Tuning a minibinder against a phosphatase regulatory subunit

The target is protein phosphatase 1 regulatory subunit 3B-like from Hexacorallia, the group that includes stony corals and sea anemones. Its sequence, which may be just one domain of the protein, is: MSNSRLRKTSSLRGRELLPINDDDDEDGCHGHSILRRHSSLPPKRKNVHFADGFGKPLVSVFSEEEYNIHVAIAAAKRELQNAKKSLKVCFEQPVASEGFRERIEKQFVCLENAVTSQNSLMGTIKVMNIAFHKEVFVRYTLDSWNSHTDVMCSYVQDSNDGITDRFSFAITIPEYFIASGDSFEFAVCYKSDGNEYWDNNGGINYRVECTSAVHNNESHLNGF

The binder is a 63-residue minibinder with three helices, and it starts as: MTKYQEQFMKFFDLFGDGSLSFEERKEKVKEEIRRLLKKGDRTEEEEALLKTILSNYVKNFLN

Predicted complex (target, then binder):
Amino acid sequence: MSNSRLRKTSSLRGRELLPINDDDDEDGCHGHSILRRHSSLPPKRKNVHFADGFGKPLVSVFSEEEYNIHVAIAAAKRELQNAKKSLKVCFEQPVASEGFRERIEKQFVCLENAVTSQNSLMGTIKVMNIAFHKEVFVRYTLDSWNSHTDVMCSYVQDSNDGITDRFSFAITIPEYFIASGDSFEFAVCYKSDGNEYWDNNGGINYRVECTSAVHNNESHLNGF
Amino acid sequence: MTKYQEQFMKFFDLFGDGSLSFEERKEKVKEEIRRLLKKGDRTEEEEALLKTILSNYVKNFLN
């Protein structure tokens, strides 16, 4: 039974709607179901034909490539499950949502995409090209807005499409905060010609969690 | 610095192409993973990029 009555609060209740095991760092795998019935389908290929002599190498290459991708993804998933806490964005990427263009046209600024690598959150922001002088920054808090830090964004060269410009940012989060398992949030500001425009994700800000990779988390991949 | 920025911009475009559906983005990212895996002599930067792309593929498309 799903309750639509949620009490999402940023107060210090500390417990949102999540069950008490939302911070369980166990990978859940106490050998559970180890894959059960995993019949492991050997797609063995079938059909490698002698047919005219060209099929075999091609079929082999496709099968090997797909296997290699599967192995790489499985290894990444396992690494995420076994690693220390890491950053995970808790919002749909705005550029992929319906109505992204309308949001930009209405708000004049919108987070486009944000991803994590190591201890960093990185992303891009689109702004309406309505003035020559543009200043874009990300404001984030690690302490529920008792304080905040502003990080200036950099113009992405050649990103203007006649209507919008793109800026990029990177925020590095201290290891002690990540290890604590807490979460933080941010909003974006665009200043132009004495005006100030904000994207705060419809009033709830953009939230990022520090958590273990139970298929949602990422370990510290040393991304570069 | 500039080559890392270029790689990150390509990475962002890969995950956030608003002209593609969820499944199309997923497949596009998978194709880039395939391309990087097939390349036999990846540089250290390419290895780091591959790890980042794989991690984000799992986080964004398999959860």

The site on the target combines a helical stretch, from Glu65 to Leu80, with strands that carry Asn113 to Ser117, Met122 to Thr124, and Arg166. Loops border these strands. All structures and outcomes here come from computational assessment of the interface, and none from experiment. Each mutant is made from, and compared with, the best design so far, called the working design.

The first mutant is N56M, in the binder's third helix, where Asn56 hydrogen-bonds to the backbone of target Thr116. The change is predicted to be harmful, and the mutant cannot be placed reliably on the target. Methionine lacks asparagine's amide, so losing that bond is a plausible cause.

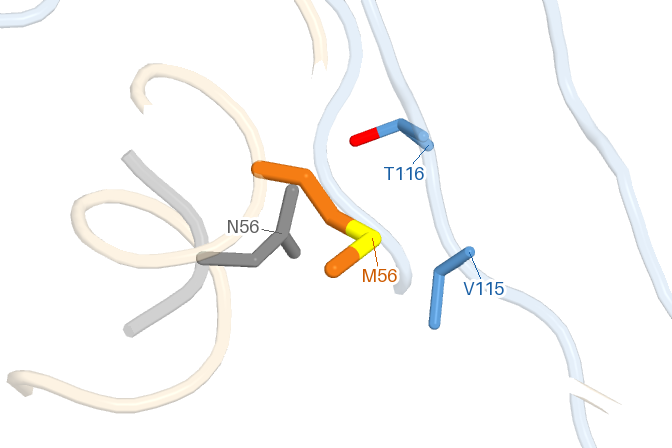
N56M beside target Val115 and Thr116, with the old side chain in gray, the new one in orange and target residues in blue. Each close-up shows one of several predicted models, with close polar atoms joined by dashes; the description keeps to bonds found in a majority of the models.

F12T alters the first helix. Binder Phe12 lies against target Val115, Met122, Gly123 and Thr124 and makes a backbone hydrogen bond with Asn113. The predicted effect is neutral, and the working design stays as it is. Threonine only grazes target Asn113, Thr124 and Arg166 as the binder shifts. The contacts do not explain why shedding so much packing costs so little.

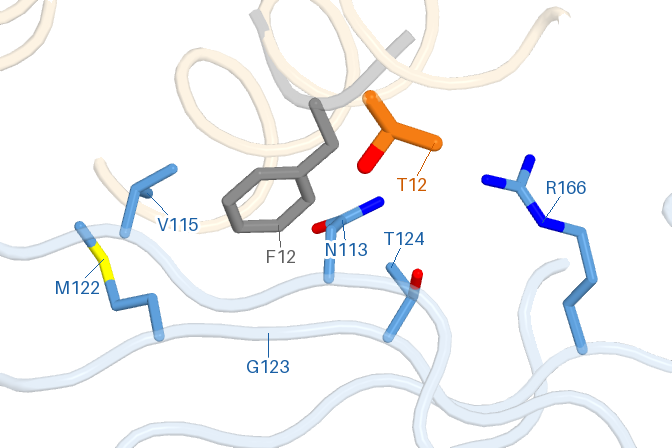
F12T with target Asn113, Val115, Met122, Gly123, Thr124 and Arg166.

In the second helix, R34K replaces an arginine that forms a salt bridge with target Glu66 and rests on Glu65 and Ile69. The change is predicted to be harmless, with no gain, and is not kept. In a shifted pose, lysine still pairs with Glu66 and touches Ile69, so either long, positive side chain seems to serve.

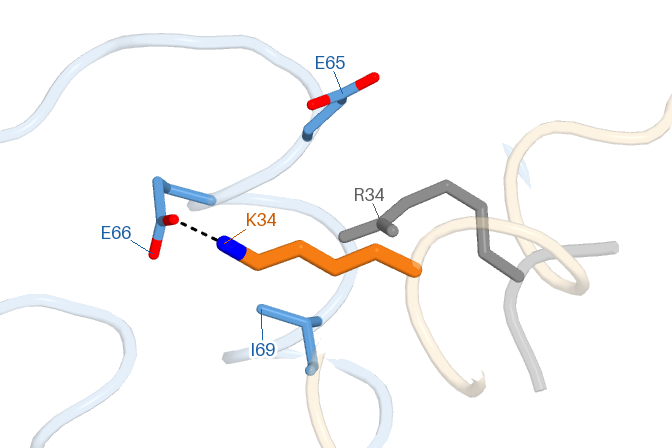
R34K next to target Glu65, Glu66 and Ile69.

F15M changes a first-helix phenylalanine that only brushes target Asn113. It brings a predicted gain and joins the working design. Methionine makes equally little contact, but the binder settles differently: its Met1 gains a backbone hydrogen bond with target Gln157 and its Val58 meets target Ala76, while its Arg34 leaves target Glu65. The benefit may come from this repositioning.

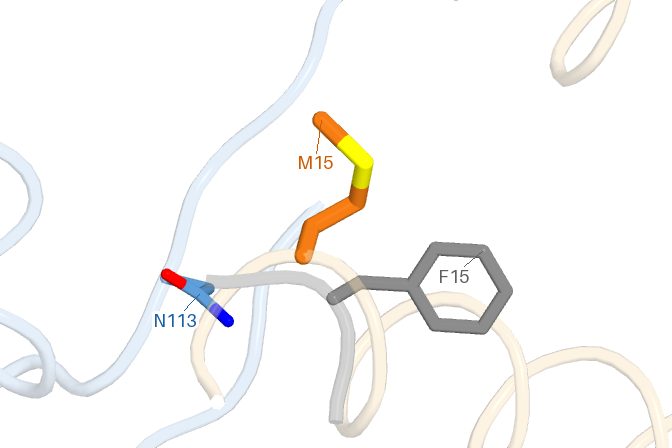
F15M beside target Asn113.

Binder Leu54, in the third helix, sits against target Ala72 and Ile73, and L54I swaps it for its isomer. This is expected to hurt. Isoleucine keeps Ala72 but loses Ile73. As the pose moves, binder Val58 parts from target Ala76, although binder Ile33 and Arg34 pick up contacts on the same target helix. Isoleucine branches closer to the backbone, which probably fits this surface less well.

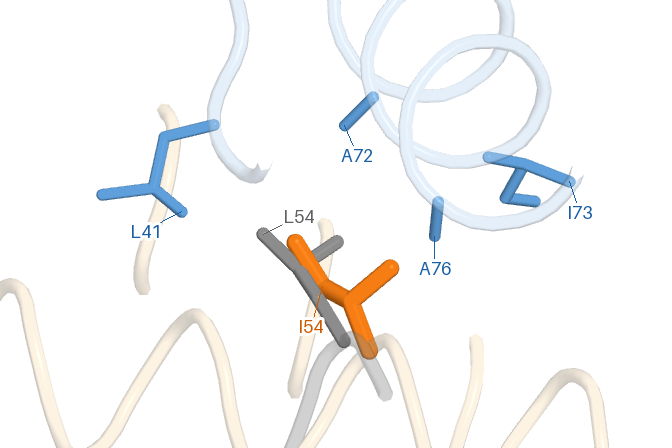
L54I with target Ala72, Ile73 and Ala76.

R34L returns to the binder arginine that pairs with target Glu66 and leans on Ile69. The predicted effect is negative. Leucine touches target Glu65 and Ile69 but cannot form the salt bridge. The shifted binder gains some packing elsewhere, yet its Thr52 loses target Ser117 and its Val58 loses target Ala76. Since lysine is tolerated here, positive charge looks like the useful feature.

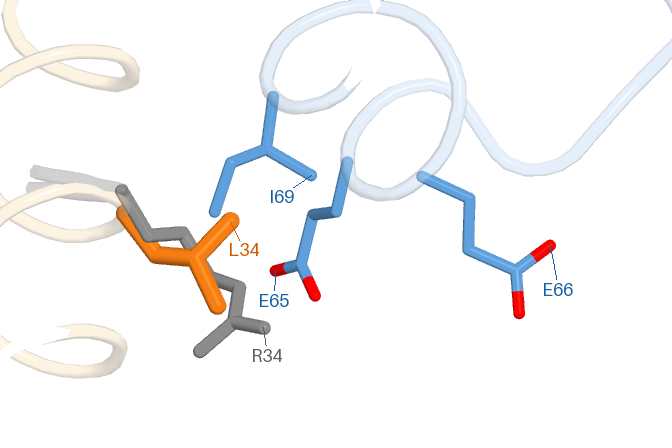
R34L next to target Glu65, Glu66 and Ile69.

L37F puts an aromatic ring in the second helix, where Leu37 contacts target Ile69 and Ala72. The result is a predicted loss. Phenylalanine keeps both partners and adds target Asn68, but the binder moves, breaking the salt bridge from its Lys38 to target Glu65 and the hydrogen bond from its Thr52 to target Ser117. The rigid ring may be too bulky to fit without disturbing other contacts.

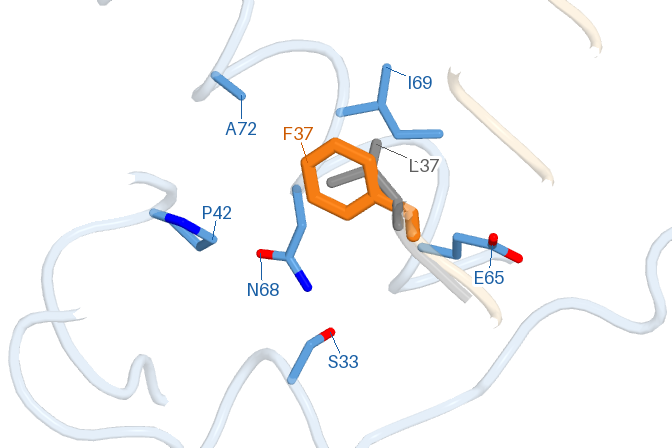
L37F near target Glu65, Asn68, Ile69 and Ala72, with the old binder laid onto the new pose.

F11K replaces a first-helix phenylalanine that rests on target Val115. It is predicted to be severely damaging. No dependable pose emerges, so the reason is uncertain. A charge may be unwelcome beside the nonpolar valine, or the ring may help hold the binder's own helices together.

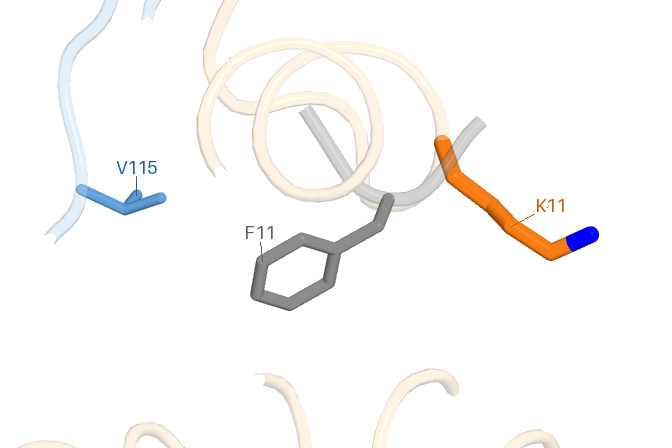
F11K beside target Val115, with the mutant laid onto the earlier design's pose.

S55E lengthens a third-helix residue that scarcely reaches target Leu80. The predicted gain is large, and the working design now carries F15M and S55E. With the pose adjusted, glutamate lies along target Ser117 and hydrogen-bonds to the backbone of Gln118. It probably spans a gap that serine is too short to cross, offering its carboxylate to a backbone NH.

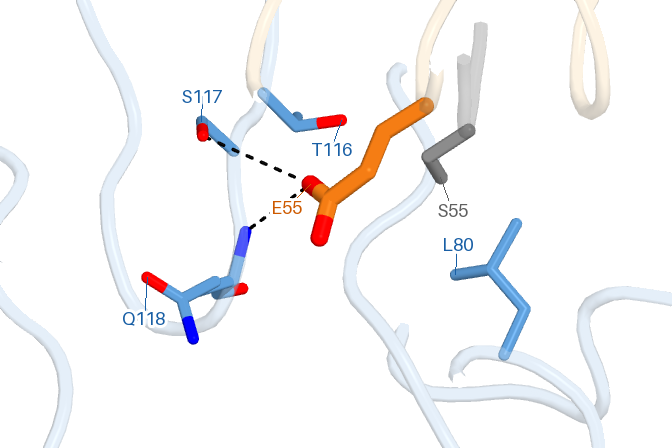
S55E with target Leu80, Thr116, Ser117 and Gln118.

The next mutant combines F12M and T52V. Binder Phe12 covers the target patch around Val115 and Met122, while Thr52, in the third helix, touches and hydrogen-bonds to target Ser117. The pair is predicted to be advantageous, and both changes are carried forward. Met12 spreads over target Asn113, Ala114, Val115, Gly123 and Thr124, and Val52 contacts target Ser117 and Met122. Binder Gln5 also engages the target loop from Tyr155 to Gln157, while binder Lys51 loses target Glu79 and Gln118, and binder Lys59 its bond to target Leu87. A closer nonpolar fit and the new loop contacts may outweigh those losses, but neither change can be credited alone.

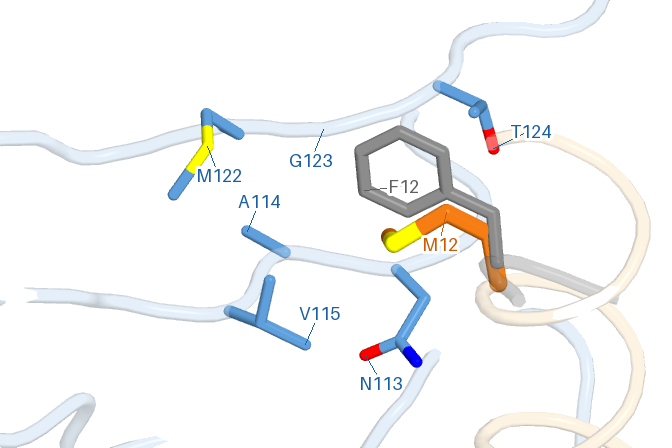
F12M with target Asn113, Ala114, Val115, Met122, Gly123 and Thr124.

L37K revisits the binder leucine that lies on target Ile69 and Ala72. It is predicted to be tolerated, without advantage, so leucine stays. The pose shifts, and lysine contacts target Asn68 and Ala72. Its flexible hydrocarbon stem can apparently stand in for leucine in a way that phenylalanine's ring cannot.

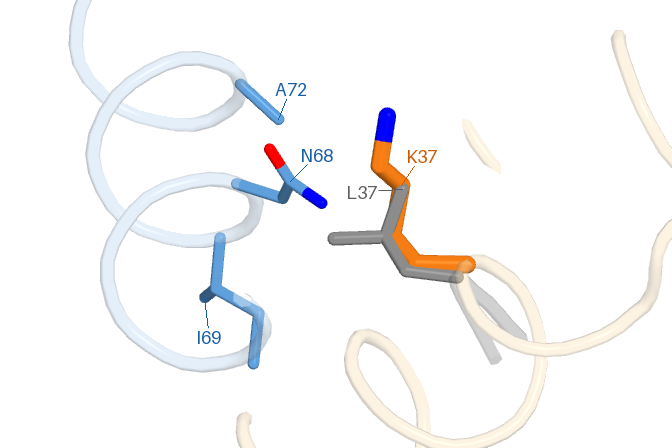
L37K next to target Asn68, Ile69 and Ala72.

G16L and Y57D come together. Gly16, in the first helix, makes a backbone hydrogen bond with target Gln93, and Tyr57, in the third, leans on target Ile73. The predicted effect is strongly negative, and the mutant has no trustworthy placement. Leucine may crowd a close approach, and aspartate puts a charge where a ring met a nonpolar side chain. Either or both could be responsible.

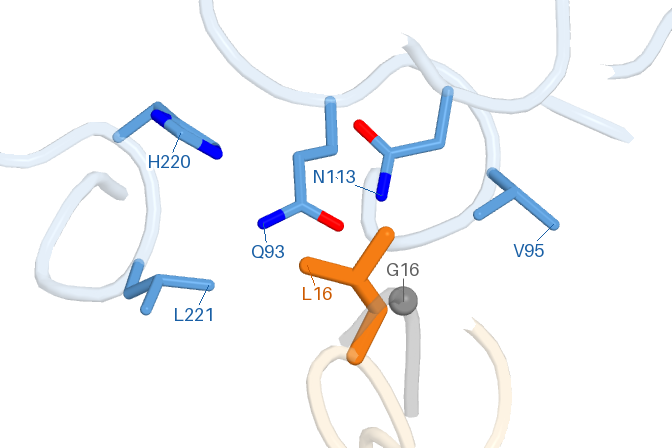
G16L near target Gln93, Val95 and Asn113, with the mutant laid onto the earlier design's pose.

N60M changes a third-helix asparagine that has no consistent partner on the target. It is expected to make little difference and is not adopted. Methionine finds no lasting contact either, which is probably why the swap matters so little.

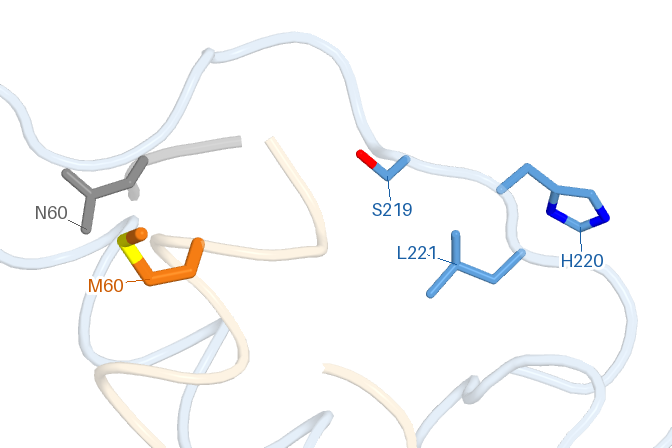
N60M with target Ser219, His220 and Leu221.

Another mutant pairs M12Y with N60Y. Binder Met12 lies across the target strands around Ala114 and Gly123, whereas Asn60 is unengaged. Together the changes are predicted to be harmful. Tyr12 makes much the same contacts as the original phenylalanine, and Tyr60 reaches target Lys88 and Val89. The pose shifts, restoring the earlier contacts of binder Lys51 and Lys59 but pulling binder Gln5 off the target loop. This reversal suggests that a ring at position 12 favors a less productive pose, though Tyr60 may contribute.

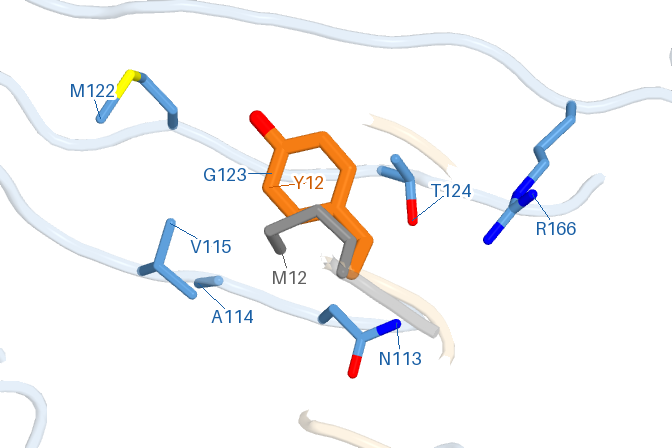
M12Y with target Asn113, Ala114, Val115, Met122, Gly123 and Thr124.

R25K alters a second-helix arginine that touches target Ala96 in the starting design but has no stable contact in the working design. There is neither a predicted gain nor a loss, and arginine stays. Lysine keeps the charge and likewise finds no regular partner, so the interface probably sees little change.

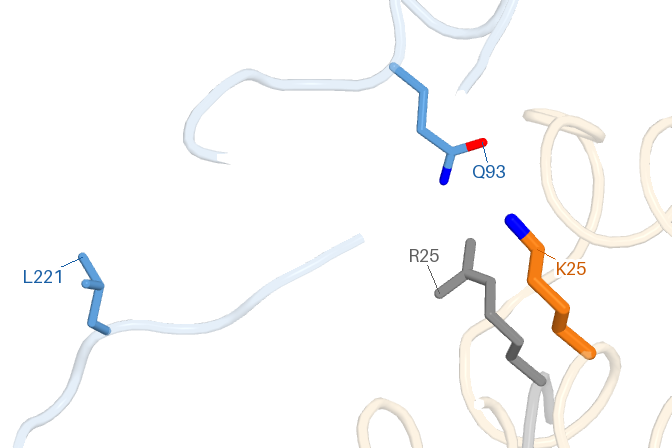
R25K with target Gln93 and Leu221.

G16D and R25E place acidic side chains at binder Gly16, whose backbone bonds to target Gln93, and at the unengaged Arg25. The pair is expected to hurt badly. Asp16 ends up near the negatively charged target Glu112, while Glu25 makes no lasting contact. The binder moves, and although its Phe8 gains target Val115 and Gly123, its Met1 and Gln5 lose bonds to the target loop at Gln157 and Tyr155. Repulsion at position 16 is a likely cause, but that change is not tested alone.

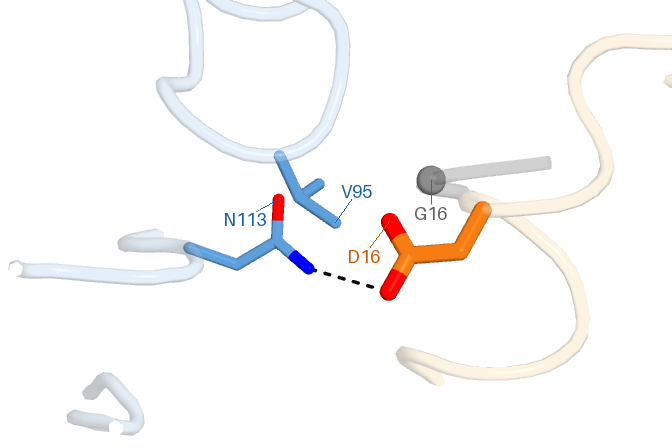
G16D near target Val95 and Asn113, with the old binder laid onto the new pose.

R25Q removes the charge from binder Arg25, which still has no fixed partner. The change is predicted to be harmless but no improvement, and it is not kept. Glutamine also stays free of steady contact, suggesting that this position does not need a positive charge.

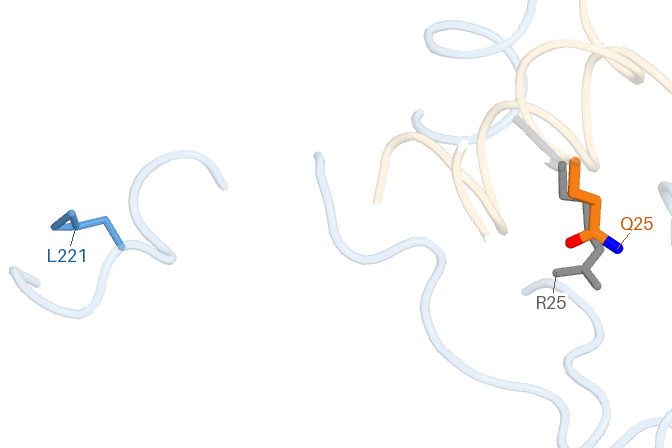
R25Q with target Leu221.

The best design overall carries F12M, F15M, T52V and S55E. It shows a large predicted gain over the start, and its interface is modelled with confidence. Its sequence is: MTKYQEQFMKFMDLMGDGSLSFEERKEKVKEEIRRLLKKGDRTEEEEALLKVILENYVKNFLN

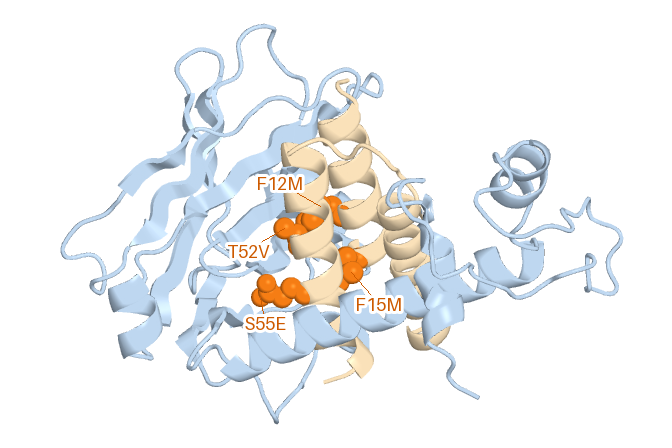
The whole final complex, with the target in pale blue, the binder in pale orange and the side chains that differ from the start as orange spheres.

On the target's strands, the predictions favor nonpolar packing edged by hydrogen bonds to the backbone. Binder Glu55, reaching target Ser117 and Gln118, gives the clearest single gain, and Asn56 is worth keeping for its bond to target Thr116. In the binder's first helix, they favor Phe11, Met15 and Met12, the last in combination with Val52 in the third. Binder Met1 and Gln5 hold the neighboring target loop and Asp13 pairs with target Arg166, though these positions are not varied.

Along the target's helix, the predictions favor a positive side chain at binder position 34 facing Glu66, leucine at 54 against Ala72 and Ile73, and leucine or a flexible lysine at 37. Binder positions 25 and 60 accept the single changes tried. The things to avoid are lysine at 11, leucine at 34, a bulky ring at 37, isoleucine at 54 and methionine at 56. On the less direct evidence of paired changes, the predictions also favor keeping binder Gly16 and Tyr57, and keeping acidic side chains away from target Glu112.